# Side-chain swaps in a minibinder against 6,7-dimethyl-8-ribityllumazine synthase

The target was 6,7-dimethyl-8-ribityllumazine synthase from Bacteroidota.

Target sequence: MATSLQNLSTYDSAGFTDISEKRFGLVVADWNRELTDTLSNGAYETLLKHGAQPENIFRNTVPGSFELTLGAQLLAQHDEMDAVICLGVVIKGDTKHDDYICHAVAQGLTTVGLKYNKPVIFGLVTTNTLEQAWDRAGGRHGNKGVEAAVAAIQMLGF

Starting binder sequence: DDAAVDELLRRAAASMGKPPDYADQLAVLKTLARESWAEVEAIRDSGDDSPEARERIKALRRRMDALSKRYFQVVLLAKQ

Computed backbone of the complex, before any changes:
């Protein structure tokens, strides 16, 4: 049985494909900016660590998590774009609105990935509390942005 | 920001002696992004964590975001 991967920043890089010439889109929601900046930095630096070039990582922001879907499409539509990583934070607890956003984004990003036949990674942190969000944005559970970047690399090697 | 990127592109165009075509613009944008990140790395490698160094890194990262936006605008124009 594989080691329990309860830390989002722990991964096995053996067998990663060569990404030195791959182009990555990084779509980051501005809502909860301090958290999403941390996720974004985690993803960005993970790609560089494994050989991506800074001039081939295209970071763009959108207002909130709902807009991740169109932001992803606007990057994924380019033949030159190899993968898109989407990052956002939704802290639940107030209304059913938060659940609708999470479902809409998950379905939307799946649709974009299938439409353009390329990895479009769902990197949305969804938690009940701010502390739980920080736990997954560089805190005790690691960084969801790192996990999302690893998923993109793994899917490019598929 | 966009204004800073426009100025950098204008300076590159002046050194060429003619308006750059879209391929030239894309190449300049990639070079500017590479150089911006190299400066970020140089600051980090030096160990300078002064407020001035931190603000410079933030500015370089904002420049890279602006370069990113411009790149695909130019790609779309080049395909017309």
């Amino acid at each position: 049985m594989a080691t329990s991967l309860q830390n989002l920043s722990t991964y096995d890089s053996a067998g990663f494909t060569d990404i030195s010439e791959k182009r990555f889109g990084l779509v980051v929601a501005d809502w909860n900016r301090e958290l999403t900046d941390t996720l974004s930095n985690g993803a960005y630096e993970t790609l560089l660590k494994h050989g991506a070039q800074p001039e081939n990582i295209f970071r763009n922001t959108v207002p909130g998590s709902f807009e991740l879907t169109l932001g992803a499409q606007l990057l994924a539509q380019h033949d030159e774009m190899d993968a898109v990583i989407c990052l956002g934070v939704v802290i639940k607890g107030d209304t059913k609105h938060d659940d609708y956003i999470c479902h809409a984004v998950a379905q939307g990003l799946t649709t974009v990935g299938l439409k353009y036949n390329k990895p479009v990674i769902f990197g949305l942190v969804t938690t009940n509390t701010l502390e739980q969000a920080w736990d997954r944005a560089g805190g005790r559970h690691g960084n969801k942005g790192v996990e999302a970047a690893v998923a993109a690399i793994q899917m490019l090697g598929f | 920001d966009d204004a800073a990127v426009d100025e950098l592109l204008r300076r590159a165009a002046a050194s060429m002696g003619k308006p750059p075509d879209y391929a030239d613009q894309l190449a300049v944008l990639k070079t500017l992004a590479r150089e911006s990140w190299a400066e970020v790395e140089a600051i980090r490698d030096s160990g300078d964590d002064s407020p001035e160094a931190r603000e410079r890194i933030k500015a370089l990262r904002r420049r890279m975001d602006a370069l990113s936006k411009r790149y695909f605008q130019v790609v779309l124009l080049a395909k017309q």

All structures and binding effects reported here were computed, and none was measured.

## 1. M64→V and S68→W

Following M64→V and S68→W, predicted affinity fell far below that of the starting design, the running best. In the binder's third helix, M64 had grazed target Y44 and P54, while S68 had rested against target F58 and hydrogen-bonded to N60 and the R59 backbone. The variant could not be docked reliably. Tryptophan may have been too bulky beside this target strand.

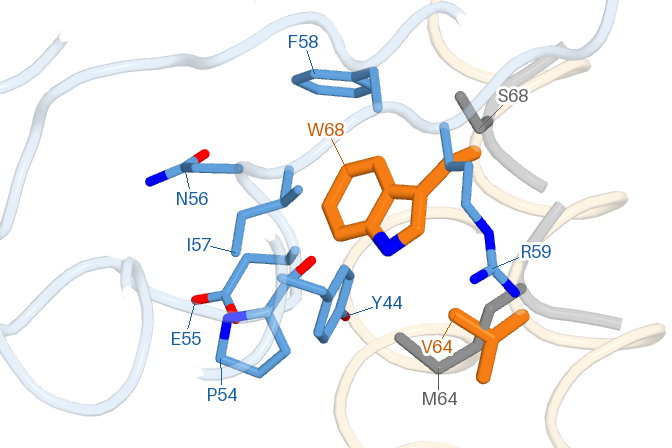
S68→W and M64→V laid onto the earlier pose near target Y44, F58 and R59, with old side chains gray, new ones orange and target residues blue. Each close-up shows one of several predicted models, with close polar atoms joined by dashes; the description keeps to bonds found in a majority of the models.

## 2. K30→E and K79→Y

Computed binding strength for the K30→E, K79→Y variant was far lower than for the running best. K30, in the binder's second helix, had lain against target E55 near R23, and K79, in the third, had formed a salt bridge with target E80. No dependable pose emerged. Both swaps removed a positive charge beside a target glutamate, a plausible cause of the loss.

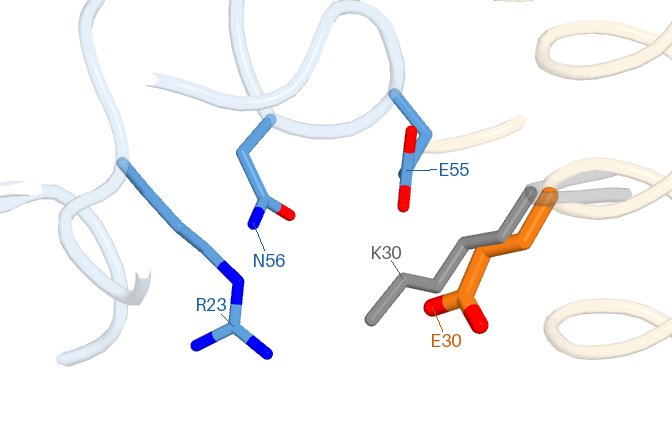
K30→E laid onto the earlier pose, with target R23, E55 and N56.

## 3. R34→E and R44→E

The R34→E, R44→E variant was predicted to bind the target much worse. These second-helix arginines had formed salt bridges with target E55 and E45, respectively. The variant's placement was uncertain, probably because the swaps turned attractive charge pairs into repulsive ones.

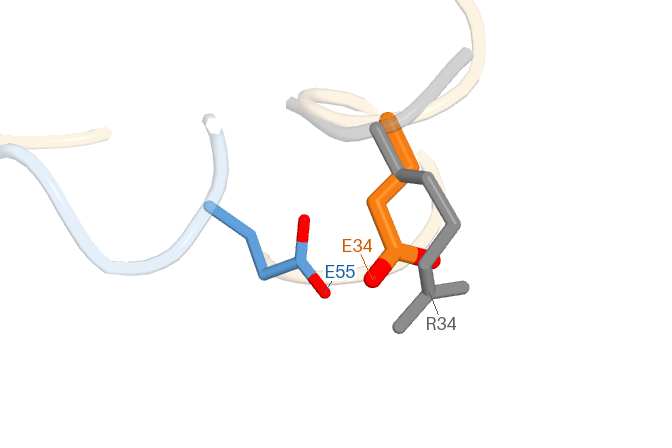
R34→E laid onto the earlier pose beside target E55.

## 4. Y71→I and L76→T

Judged against the running best, Y71→I with L76→T diminished predicted binding. In the binder's third helix, position 71 moved from target F58 to E55, while T76 kept the leucine's contact with target H78. Binder R61 gained a salt bridge with target E45, but binder S68 lost its hydrogen bond to the target R59 backbone. The smaller side chains may have covered the surface less well.

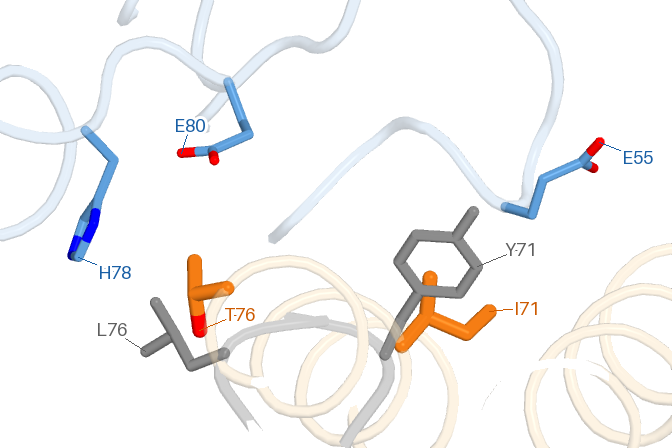
L76→T and Y71→I, with the old binder laid onto the new pose near target E55, H78 and E80.

## 5. K30→R and R44→N

Given K30→R and R44→N, the variant was expected to fall short of the running best. R30 stayed against target E55, still near the like-charged R23, and added a hydrogen bond to N56. The shorter, neutral N44 made no lasting contact, and losing the salt bridge to target E45 probably outweighed the new bond.

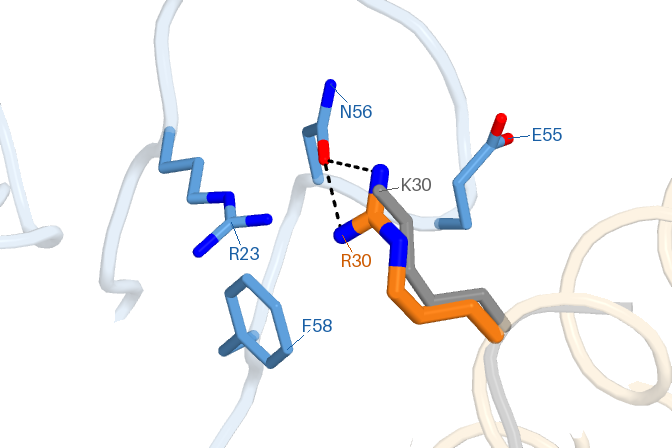
K30→R with target R23, E55, N56 and F58.

## 6. S68→A and F72→W

Predicted affinity increased following S68→A and F72→W, and this variant became the running best. Binder F72 had contacted target F58, H78 and M81; the larger tryptophan kept these and also reached R23, L75 and E80. A68 gave up the serine's hydrogen bonds and settled against target E55, while binder R34 gained a hydrogen bond to target Q53. The indole's wider coverage was a likely source of the gain, although the swaps were not tested separately.

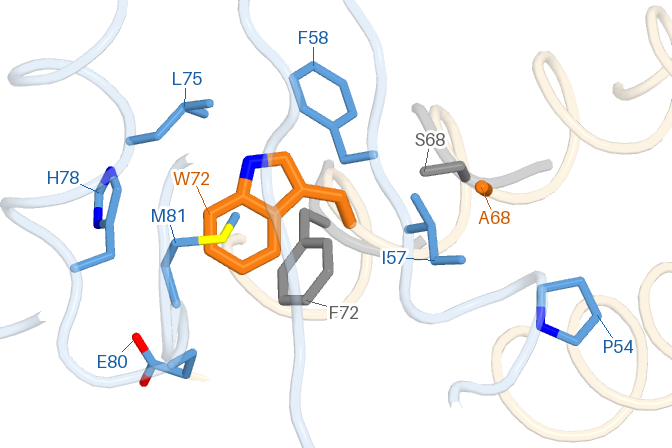
F72→W and S68→A, with the old binder laid onto the new pose near target P54, F58, L75, H78 and M81.

## 7. R34→I and A68→H

Modelled binding strength for the R34→I, A68→H variant was far below that of the running best, now carrying A68 and W72. Binder R34 had stretched along target Q53, P54 and E55, with a hydrogen bond to Q53 and a salt bridge to E55. No reliable complex was obtained. Isoleucine could supply neither bond, and histidine may have crowded the space where A68 had met target E55.

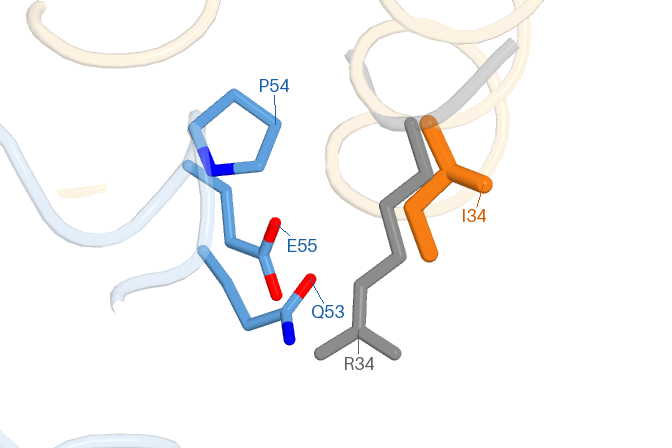
R34→I laid onto the earlier pose, with target Q53, P54 and E55.

## 8. R34→S and A68→D

The R34→S, A68→D variant was predicted to bind far more weakly. The short S34 only brushed target P54, and D68 lay against target F58, hydrogen-bonding to the R59 backbone. The binder shifted, separating its A33 from target P54 and E55 and its W37 from target L48. New contacts elsewhere apparently did not compensate for these losses and the missing arginine.

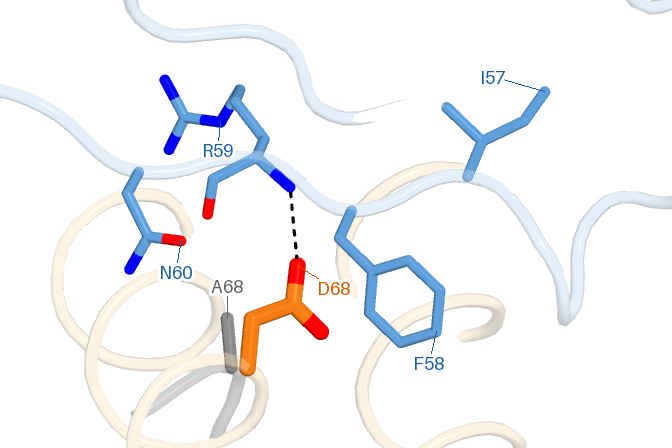
A68→D, with the old binder laid onto the new pose near target I57, F58, R59 and N60.

## 9. R34→V and K69→L

Relative to the running best, R34→V with K69→L sharply reduced computed binding. K69, in the binder's third helix, had rested on target F58. The variant's pose was too uncertain to interpret. Leucine could in principle suit an aromatic neighbor, whereas valine lacked the reach and charge with which R34 had engaged target Q53 and E55.

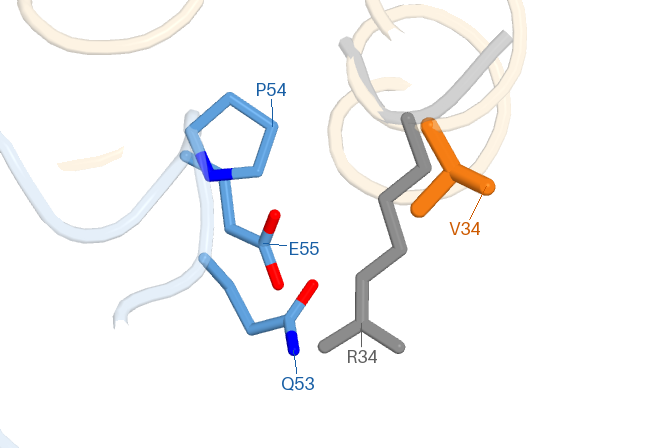
R34→V laid onto the earlier pose beside target Q53, P54 and E55.

## 10. R34→L and W37→K

With R34→L and W37→K, the variant was expected to fall far short of the running best. L34 touched only target P54, losing the polar bonds to Q53 and E55. K37, a helical turn away, still met target L48 and P54, but a flexible, charged chain probably covered these nonpolar residues less well than the indole had. Binder W72 also lost contact with target L75.

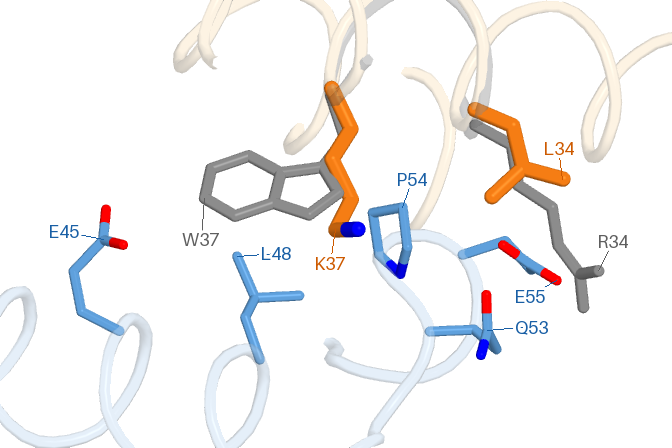
R34→L and W37→K with target E45, L48, Q53, P54 and E55.

## 11. D65→Y and Y71→R

Predicted affinity decreased steeply following D65→Y and Y71→R in the binder's third helix. Y65 exchanged the salt bridge with target R59 for hydrogen bonds to S40 and N41 and contact with Y44 and R59. R71 stayed against target E55, reached F58 and hydrogen-bonded to the backbone of P54, E55 and I57. Binder A68, K69 and W72 lost contact with target E55, F58 and R23, respectively. The new bonds may not have repaid the lost charge pair and disturbed packing.

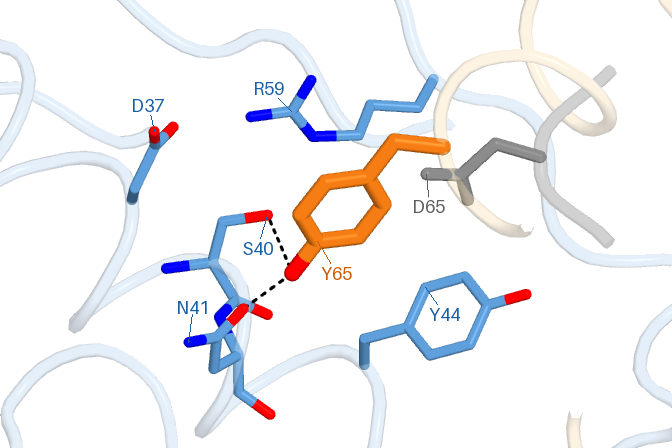
D65→Y with target D37, S40, N41, Y44 and R59.

## 12. K30→L and A33→V

Binding of the K30→L, A33→V variant was predicted to be much weaker than that of the running best. Binder K30 had lain along target E55, and A33 against target P54 and E55. The variant found no convincing placement. Leucine removed a charge complementary to E55, and the branched valine may not have fitted where the second helix approached the target so closely.

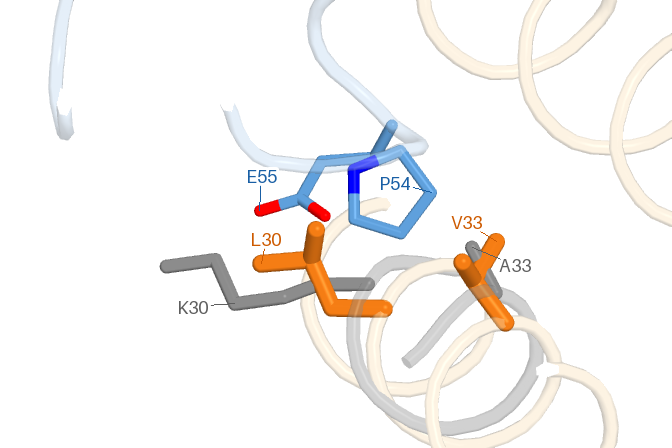
A33→V and K30→L laid onto the earlier pose beside target P54 and E55.

## 13. A33→E and R61→S

The A33→E, R61→S variant bound the target far worse in the prediction. R61, in the binder's third helix, had hydrogen-bonded to target N41 and formed a salt bridge with E45, despite the nearby positive R59. No trustworthy pose resulted. Serine was probably too short to replace these bonds, and E33 would have brought bulk and like charge up to target E55.

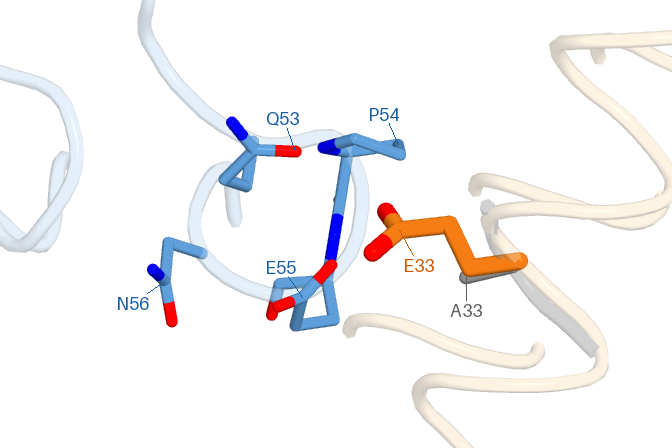
A33→E laid onto the earlier pose, with target Q53, P54, E55 and N56.

## 14. M64→L and A68→S

Judged against the running best, M64→L with A68→S left predicted binding about level, and neither swap was retained. L64 only skimmed target Y44, which the methionine had contacted more fully, and binder W37 gained contact with target Y44 and E45. S68 stayed against target E55 and added a hydrogen bond to the I57 backbone. Either small residue thus appeared acceptable at binder position 68.

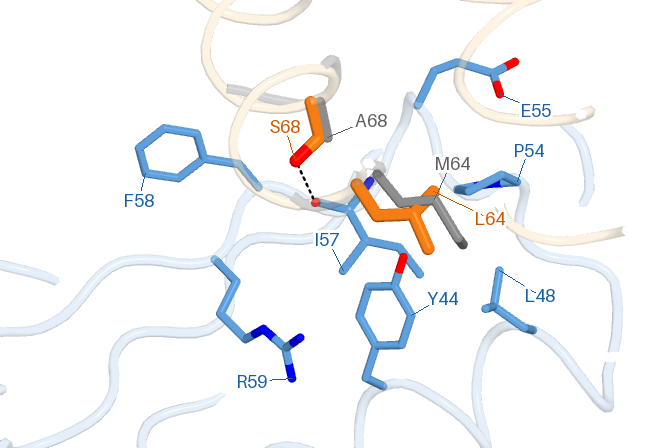
A68→S and M64→L with target Y44, P54, E55, I57 and F58.

## 15. M64→V and W72→F

Given M64→V and W72→F, the variant was expected to bind less well than the running best. V64 made only glancing contact with target Y44 and P54, and binder W37 again reached target Y44 and E45. F72 kept target R23, H78, E80 and M81 but lost F58 and L75, and the salt bridge from binder K79 to target E80 disappeared. The smaller ring was the likelier cause, consistent with step 6.

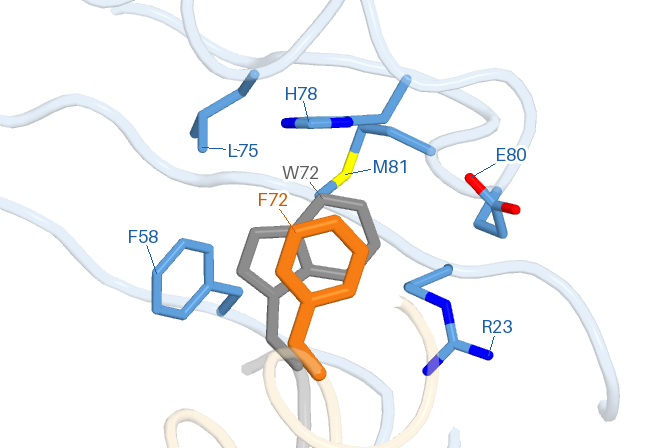
W72→F with target R23, F58, L75, H78, E80 and M81.

## 16. R34→K and Y71→F

Computed affinity decreased following R34→K and Y71→F. K34 preserved the hydrogen bond to target Q53 and the salt bridge to E55, but not the arginine's close fit along Q53, P54 and E55. F71 met target E55 as the tyrosine had, while binder W72 lost target L75. Charge alone may not have sufficed at position 34, although the missing tyrosine hydroxyl could also have mattered.

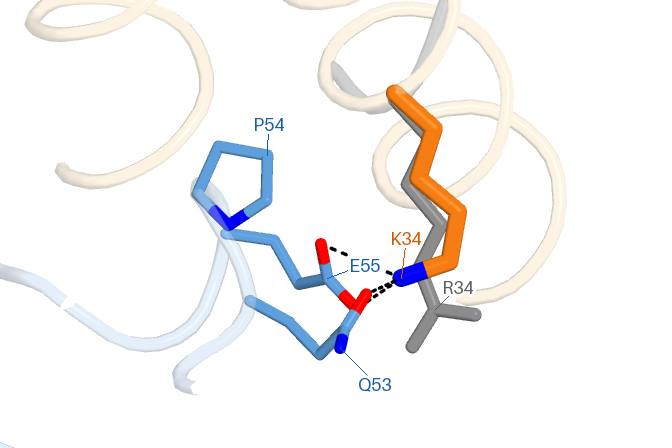
R34→K with target Q53, P54 and E55.

## 17. R63→L and M64→V

Predicted binding strength for the R63→L, M64→V variant was higher than for the running best, and both swaps were retained. Neither arginine nor leucine at binder position 63 contacted the target consistently. V64 lay only lightly against target Y44 and P54, and binder W37 gained contact with target Y44 and E45. The same W37 contacts had appeared without benefit in steps 14 and 15, so the contacts did not explain the gain.

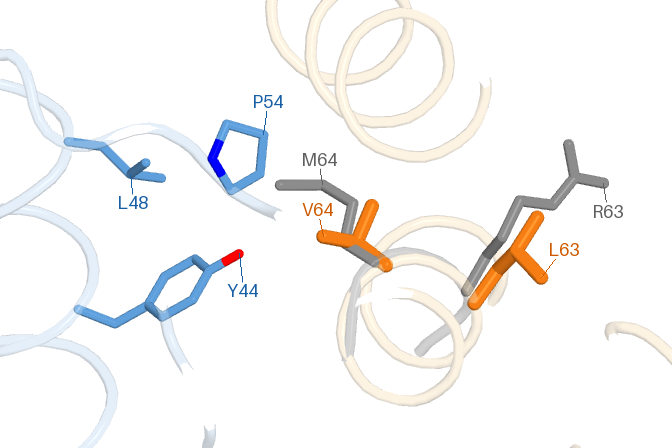
M64→V and R63→L with target Y44, L48 and P54.

## What the predictions favored against this target

The best design came from step 17 and carried R63→L, M64→V, S68→A and F72→W. Its interface was modelled with confidence, and it was predicted to bind far better than the starting design.

Final binder sequence: DDAAVDELLRRAAASMGKPPDYADQLAVLKTLARESWAEVEAIRDSGDDSPEARERIKALRRLVDALAKRYWQVVLLAKQ

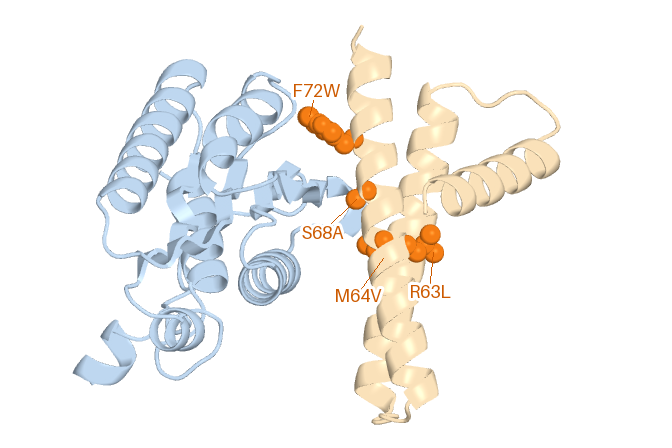
The final complex, with the target pale blue, the binder pale orange and side chains that differ from the start as orange spheres.

Because swaps were made in pairs, preferences at single positions remained inferences. The predictions favored an interface built on large aromatic residues: binder W72 across target R23, F58, L75, H78, E80 and M81, and binder W37 over target Y44, E45, L48 and P54. They also favored complementary charges, with binder K30 and R34 at target E55, binder R44 and R61 at target E45, binder K79 near target E80, and binder D65 at target R59. Every variant that replaced R34 fared worse, even with lysine, as did every variant that replaced binder Y71.

Small side chains suited the close approaches to target P54 and E55, namely alanine at binder position 33 and alanine or serine at 68. Position 64 accepted methionine, leucine or valine, and the best design paired valine there with L63. The predictions disfavored bulk at 33 or 68, acidic residues facing the target's glutamates, a smaller ring at 72, and trading salt bridges for new hydrogen bonds.